# Shaping a minibinder against LolB

LolB is an outer-membrane lipoprotein, here from a gammaproteobacterium, whose family receives other lipoproteins and helps anchor them in that membrane. The site is a surface of beta strands, where lysines and arginines surround a few small or hydrophobic residues.

The target sequence: MLSACTNISVPEGTPSESWRLVGKLGVRSPDYNGSAAVDWQQSIERYEISLTGALGVSVANIAGDQRLVQITRGDEPTRTLPTQALSEEIGYELPLAHLSYWVRGVPDPGYAATEHETGFDQAGWRIEYLGFEASMPRKIRFTRDATKLTLIVRNWEF

The starting design, a helical minibinder of 80 residues: SDPEARFRARLEEWRDDGFPPEEIYRFADDVRRRLGGRLSRPELLAAVLAVLEATDGDPEASREMFEAVLSDPVFRPVLQ

This is the structural model for those sequences.
Amino acid sequence: MLSACTNISVPEGTPSESWRLVGKLGVRSPDYNGSAAVDWQQSIERYEISLTGALGVSVANIAGDQRLVQITRGDEPTRTLPTQALSEEIGYELPLAHLSYWVRGVPDPGYAATEHETGFDQAGWRIEYLGFEASMPRKIRFTRDATKLTLIVRNWEF
Amino acid sequence: SDPEARFRARLEEWRDDGFPPEEIYRFADDVRRRLGGRLSRPELLAAVLAVLEATDGDPEASREMFEAVLSDPVFRPVLQ
Repeated sequence: MLSACTNISVPEGTPSESWRLVGKLGVRSPDYNGSAAVDWQQSIERYEISLTGALGVSVANIAGDQRLVQITRGDEPTRTLPTQALSEEIGYELPLAHLSYWVRGVPDPGYAATEHETGFDQAGWRIEYLGFEASMPRKIRFTRDATKLTLIVRNWEF
Repeated sequence: SDPEARFRARLEEWRDDGFPPEEIYRFADDVRRRLGGRLSRPELLAAVLAVLEATDGDPEASREMFEAVLSDPVFRPVLQ
């Protein structure tokens, strides 16, 4: 009986795929330039993202998973679209399935990644970790073609 | 070296992060209006840079931090 070996505790962890971040998202692209406060709650494959503009005015609510996304803007009715249609709907690329890994500092395990000095390249994007706080990413830049996304994380919750 | 050159370089970085220069200049002007009679131009620029750098260039966060500093009694002698 190896009860002493089985008593070596690995901390029973917080679910690594469930988390919340609060911060700021900046977008620089041919069709849109701006920033918004972000509140992103991820529950494994499902997410809810609230984007808030100046003076706390809600800009958009985006909720979904790998198949479908629901988007609500201001007073407009909620729309449901295939997840791959989101980028065309909002006017810039926003690869949420990949981003859910990248914001945590890791590549999406389903795709090849090429490392570089500040991060990695994956799925046609360049990921640069520009700052960390408490071992979690604090400032991240994501670049593809003419689109640049900058995420500044103010708070992580697990 | 030259704080004005540093400010211009940081301004370009913050613009690329999604913070419009107009909003950052508006914040800088707010600081100048509040403290311009008490601080020299280099001191005003240093104060603006310190707040912007602490808030990653976010003008809304910068205004919040600046108002908190102005309200703190620890800083009242400097602000008088």

Every structure here is computed, as is every verdict on whether a replacement strengthens, weakens or maintains binding; nothing is measured. Each round starts from the best design so far.

## Helix 4, helix 1 and its adjoining loop

What does E60D, in the binder's helix 4, do? It scores level with the starting design and is not kept. Both glutamate and aspartate form a salt bridge with the target's Lys24, so the shorter acid apparently still reaches.

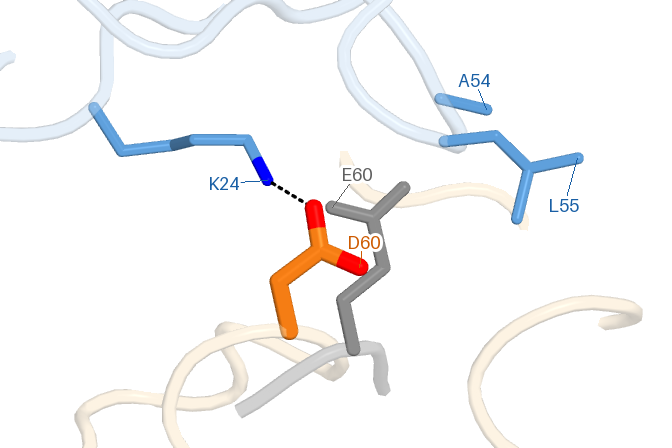
E60D near the target's Lys24, with the old side chain gray, the new one orange and target residues blue. Throughout, dashed lines are the polar contacts of just the one model drawn; a bond that most other predictions lack is treated as absent in the text.

How about D17P, in helix 1, together with E60G? Predicted affinity is far lower, and the binder has no reliable placement. Its Asp17 had paired with the target's Lys139 and Arg141 and rested against Thr150. Both replacements remove an acid facing positive charge, and proline may also distort the helix, so neither can be singled out.

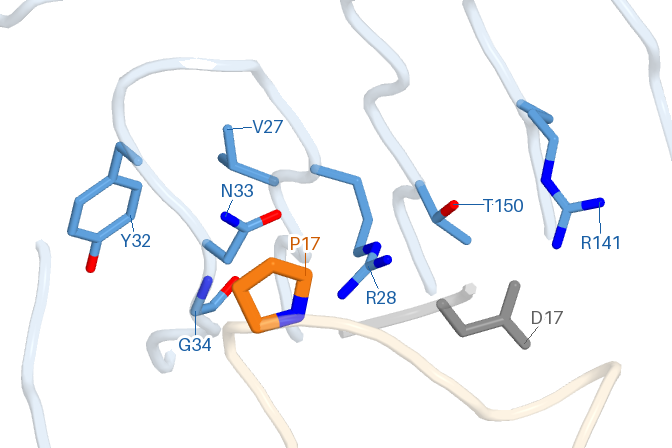
D17P laid onto the earlier design's pose, with target residues including Arg28, Arg141 and Thr150.

What happens with G18H, in the following loop, plus E60W? The modelled interface deteriorates sharply, leaving no trustworthy arrangement. The binder's Gly18 only grazed the target's Gly26, Arg28, Gly34 and Ser35. Histidine may crowd that spot, while tryptophan gives up the salt bridge to the target's Lys24.

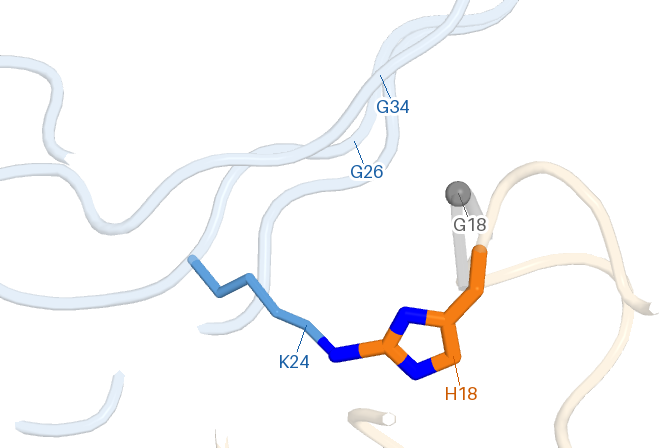
G18H with the target's Lys24, Gly26 and Gly34.

And G18L with E60M? This pair scores far below the best design so far, with its docking uncertain. Flexible hydrophobic side chains fare no better than rings, but added loop bulk and lost charge are again entangled.

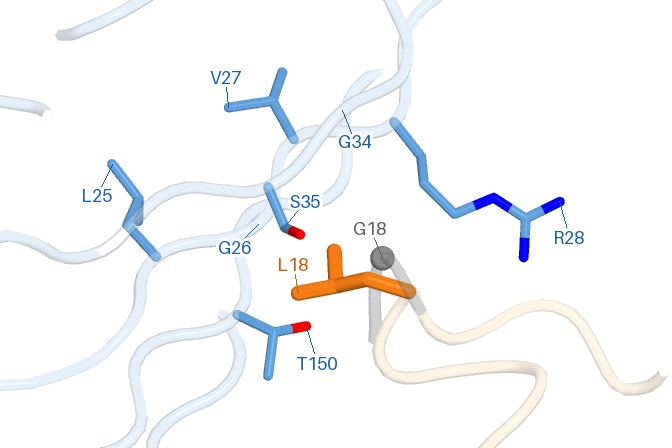
G18L among target residues including Gly26, Val27, Arg28 and Ser35.

What does A68F do further along helix 4? Predicted affinity is essentially unchanged, and the replacement is dropped. Neither side chain keeps a consistent contact with LolB. Elsewhere, the binder's Asp16 loses its salt bridge to the target's Lys148, at no evident cost.

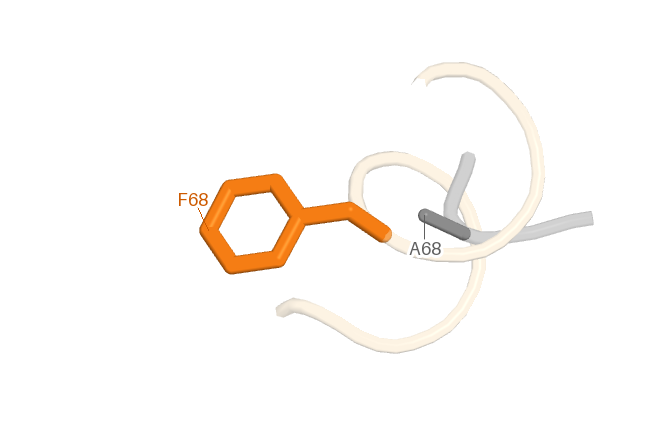
A68F, with no target residue close enough to draw.

How does D17Y fare alongside E60R? Predicted affinity is much lower, and no convincing complex emerges. Tyrosine cannot reproduce the aspartate's salt bridges, and arginine would bring positive charge toward the target's Lys24. Either could be responsible.

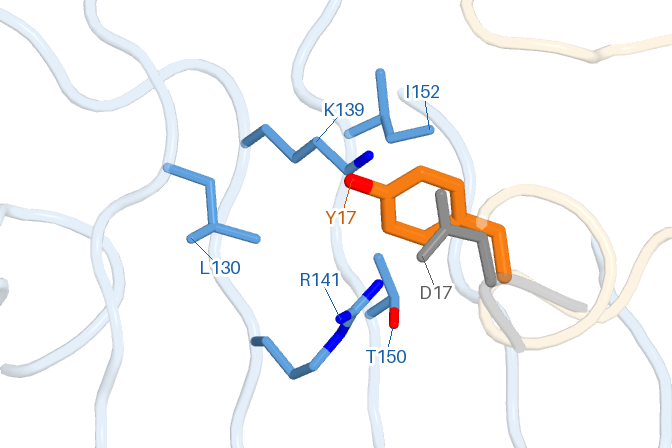
D17Y laid onto the earlier design's pose, with target residues including Lys139, Arg141 and Thr150.

What about G18S alone? It scores far below the best design so far, and the binding geometry becomes uncertain. Even a small side chain is costly here, with the binder's Glu60 intact. The loop may lie too close to LolB's strands, or need a backbone shape that glycine adopts most easily.

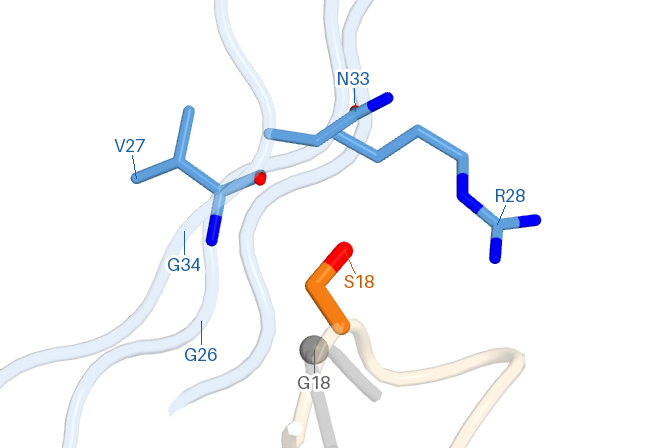
G18S near the target's Gly26, Val27, Arg28, Asn33 and Gly34.

What comes of L70F, in helix 4? The modelled interface holds steady, and leucine stays. Neither residue makes lasting contact with the target, so the ring probably has nothing there to engage.

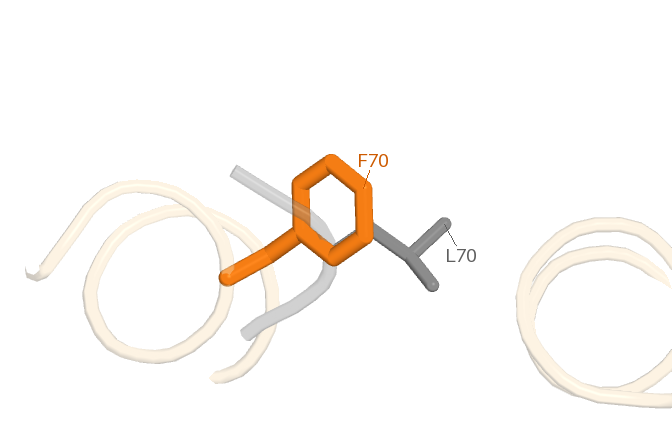
L70F, with no target residue within drawing range.

How does E13K, in helix 1, turn out? Predicted affinity is lower, and the binder's position is no longer well defined. Its Glu13 had formed a salt bridge with the target's Lys139, and reversing the charge likely turns attraction into repulsion.

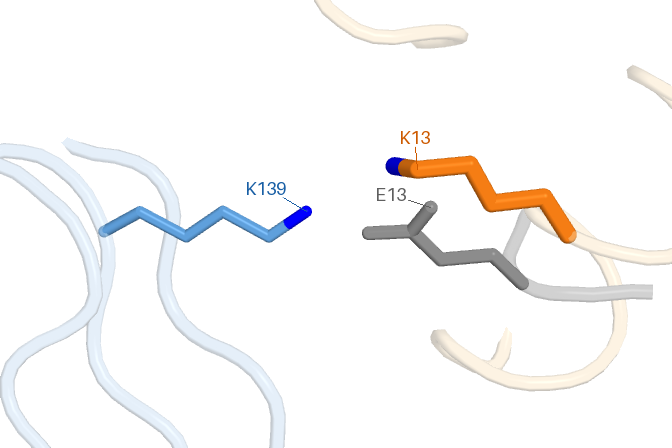
E13K beside the target's Lys139.

## Around helix 3 and the loop after it

What does D58Q do in this loop? It scores about even with the best design so far and is set aside. Glutamine loses the salt bridge to the target's Lys24 but still lies against that residue, and also touches Ile152. Meanwhile the binder's Asp16 and Asp17 gain polar contacts with the target's Lys148, Phe19 reaches the target's Leu25, and Arg15 no longer sits close to the like-charged target Arg28. These gains may offset the loss.

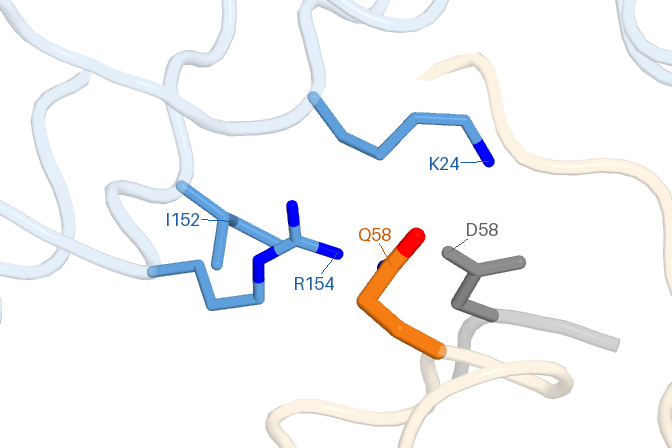
D58Q with the target's Lys24, Ile152 and Arg154.

What about L49V, within helix 3? The modelled interface improves, making this the best design so far. Neither leucine nor valine has a stable contact with LolB, but the binder shifts position. Its Glu13 gains a salt bridge to the target's Arg141, and its Trp14 settles against the target's Lys24 and Ile152.

The binder's Arg15 also leaves the target's Arg28, while its Asp16 loses the salt bridge to Lys148 and its Asp56 loses touch with Ile152. The smaller side chain may let the helices sit differently, though the contacts do not show how.

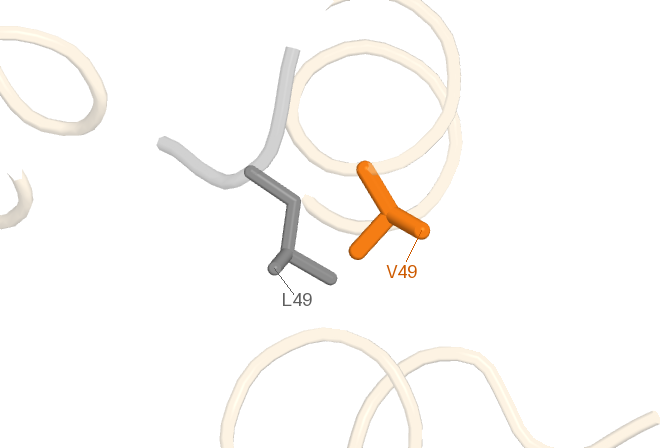
L49V, with no target residue near enough to show.

How do D17L and E60A fare on this background? They score far below it, with no dependable binding mode. By now the binder's Asp17 pairs with the target's Lys139, Arg141 and Lys148 and hydrogen-bonds to Thr150, while its Glu60 pairs with the target's Lys24 and Arg154. Nonpolar side chains can supply none of this, though the loss cannot be divided between them.

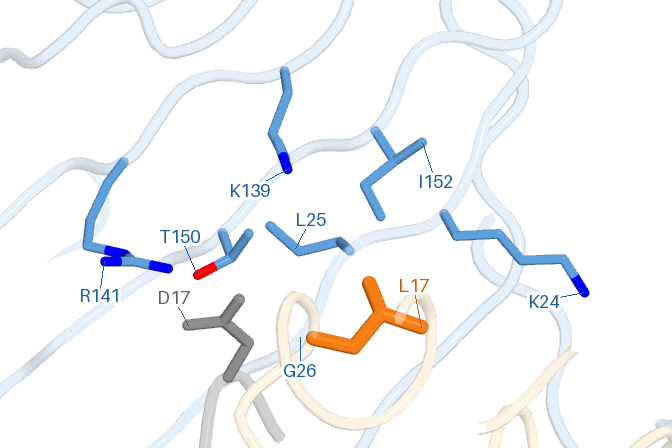
D17L with target residues including Lys139, Arg141 and Thr150.

What happens with D56F, in the loop after helix 3? Predicted affinity is higher, and the replacement is carried forward. Aspartate had formed a salt bridge with the target's Arg138; phenylalanine instead lies against Gly131, Arg138 and Lys139. Arginine and lysine have long carbon stems, and glycine leaves backbone exposed, so covering that surface is plausibly worth more than the charge pair.

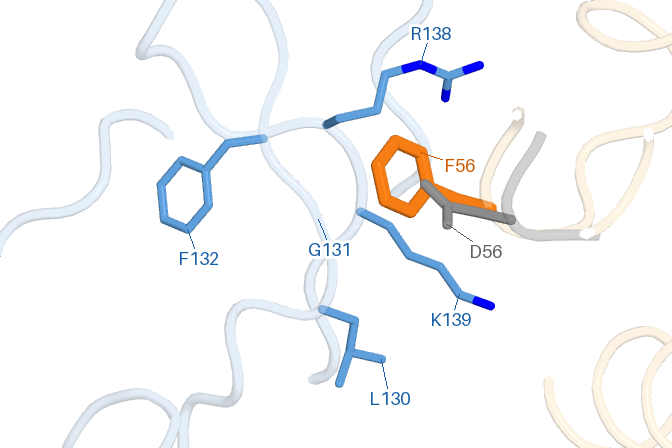
D56F with the target's Leu130, Gly131, Phe132, Arg138 and Lys139.

## Facing the target's Lys24, Lys139 and Arg28

What does W14Y, in helix 1, do together with E60D? The pair scores above the best design so far, and both are kept. Tryptophan had leaned on the target's Ile152, whereas tyrosine hydrogen-bonds to Lys24. At binder position 60, the salt bridge moves from the target's Arg154 to Lys24, while contact with Arg154 remains. E60D alone was neutral earlier, but in a different design, so the credit cannot be assigned.

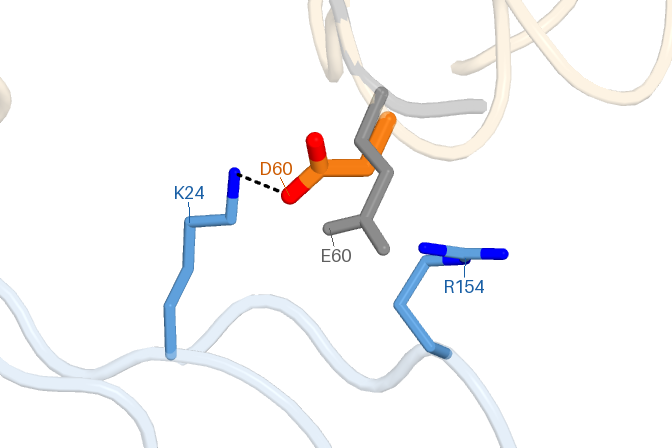
E60D between the target's Lys24 and Arg154.

How about E13D with F19W, in helix 1 and its loop? The modelled interface deteriorates, and neither is kept. The shorter acid loses the salt bridges to the target's Lys139 and Arg141. Tryptophan touches the same target residues as phenylalanine: Lys24, Leu25, Gly26, Ser35, Thr150 and Ile152.

Elsewhere, the binder's Asp58 gains a salt bridge to the target's Arg154, and its Arg10 moves away from the target's Lys139, evidently without making up the difference. Lost reach at position 13 is a reasonable suspect, but the larger ring may contribute.

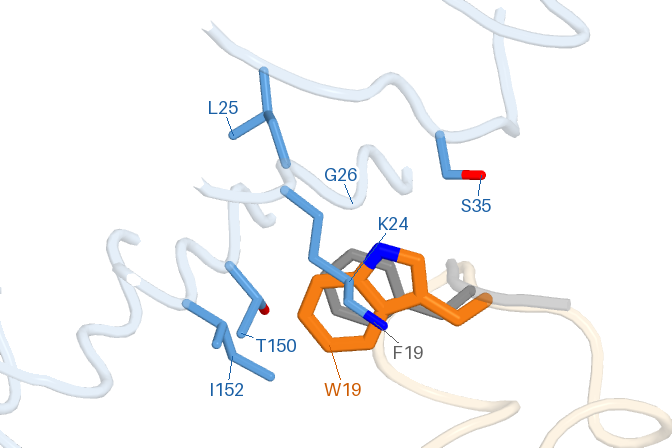
F19W with the target's Lys24, Leu25, Gly26, Ser35, Thr150 and Ile152.

What does G18E do in that loop? Predicted affinity is far lower, and the complex cannot be modelled with confidence. Glycine had just brushed the target's Val27, Arg28, Gly34 and Ser35. Even an acid near that arginine fares like histidine, leucine and serine, again suggesting a constraint of space or backbone shape.

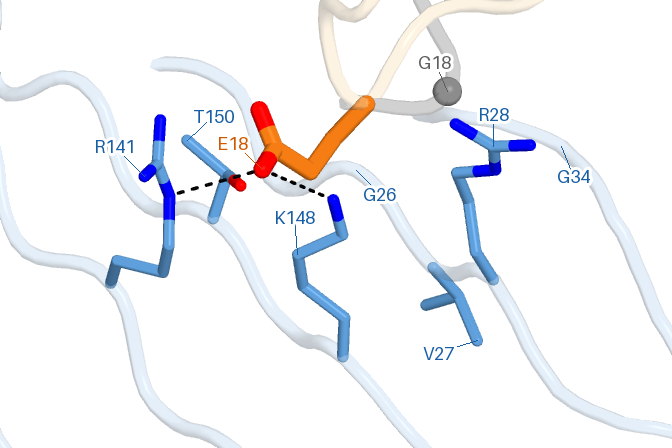
G18E with target residues including Val27, Arg28, Gly34 and Arg141.

And R15D, in helix 1? It scores on a par with the best design so far, so arginine stays. Aspartate keeps the backbone hydrogen bond to the target's Arg28 and adds a salt bridge to it. The contacts do not explain why that brings no gain.

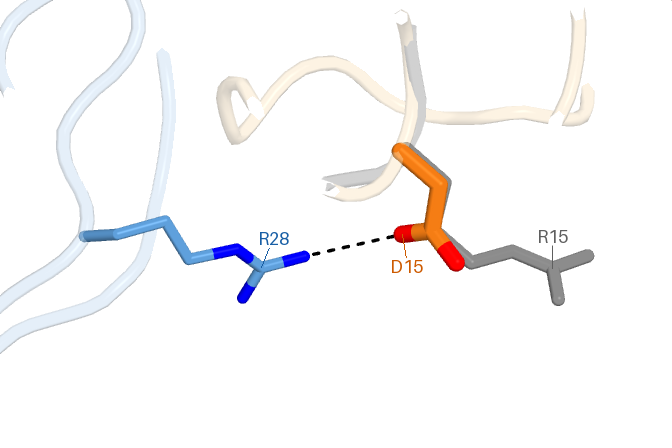
R15D beside the target's Arg28.

## The resulting complex

The best design overall carries W14Y, L49V, D56F and E60D. Its predicted affinity is far higher than the starting design's, and its interface is modelled with confidence.

Its sequence: SDPEARFRARLEEYRDDGFPPEEIYRFADDVRRRLGGRLSRPELLAAVVAVLEATFGDPDASREMFEAVLSDPVFRPVLQ

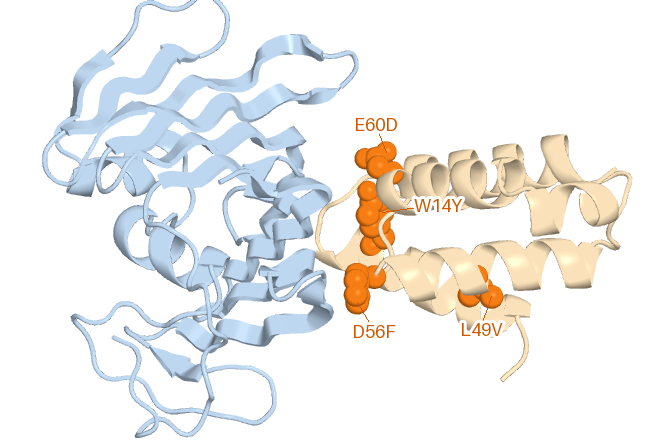
The whole final complex, with the target pale blue, the binder pale orange and side chains that differ from the start as orange spheres.

## What LolB wants from a binder

The predictions favor well-placed acids along helix 1. The binder's Glu13 meets the target's Lys139 and Arg141, apparently helped by its length, and its Asp17 engages these along with Lys148 and Thr150. Across the site, the binder's Glu23, Asp58 and Asp60 pair with the target's Lys24, and its Glu64 with Arg154.

They also favor aromatic rings: the binder's Phe19 over the strands around the target's Gly26 and Ile152, Phe56 against the target's Gly131, Arg138 and Lys139, and Tyr14, tested only with E60D, hydrogen-bonded to the target's Lys24. Valine is preferred to leucine at binder position 49, seemingly through an indirect effect.

The models argue against replacing the binder's Gly18, putting positive charge at position 13, or removing the acids at 17 and 60 together. Extra bulk at 68 or 70 offers no predicted gain. Nor does every salt bridge count equally: adding one at binder position 15 or losing one at 58 leaves predicted affinity about the same.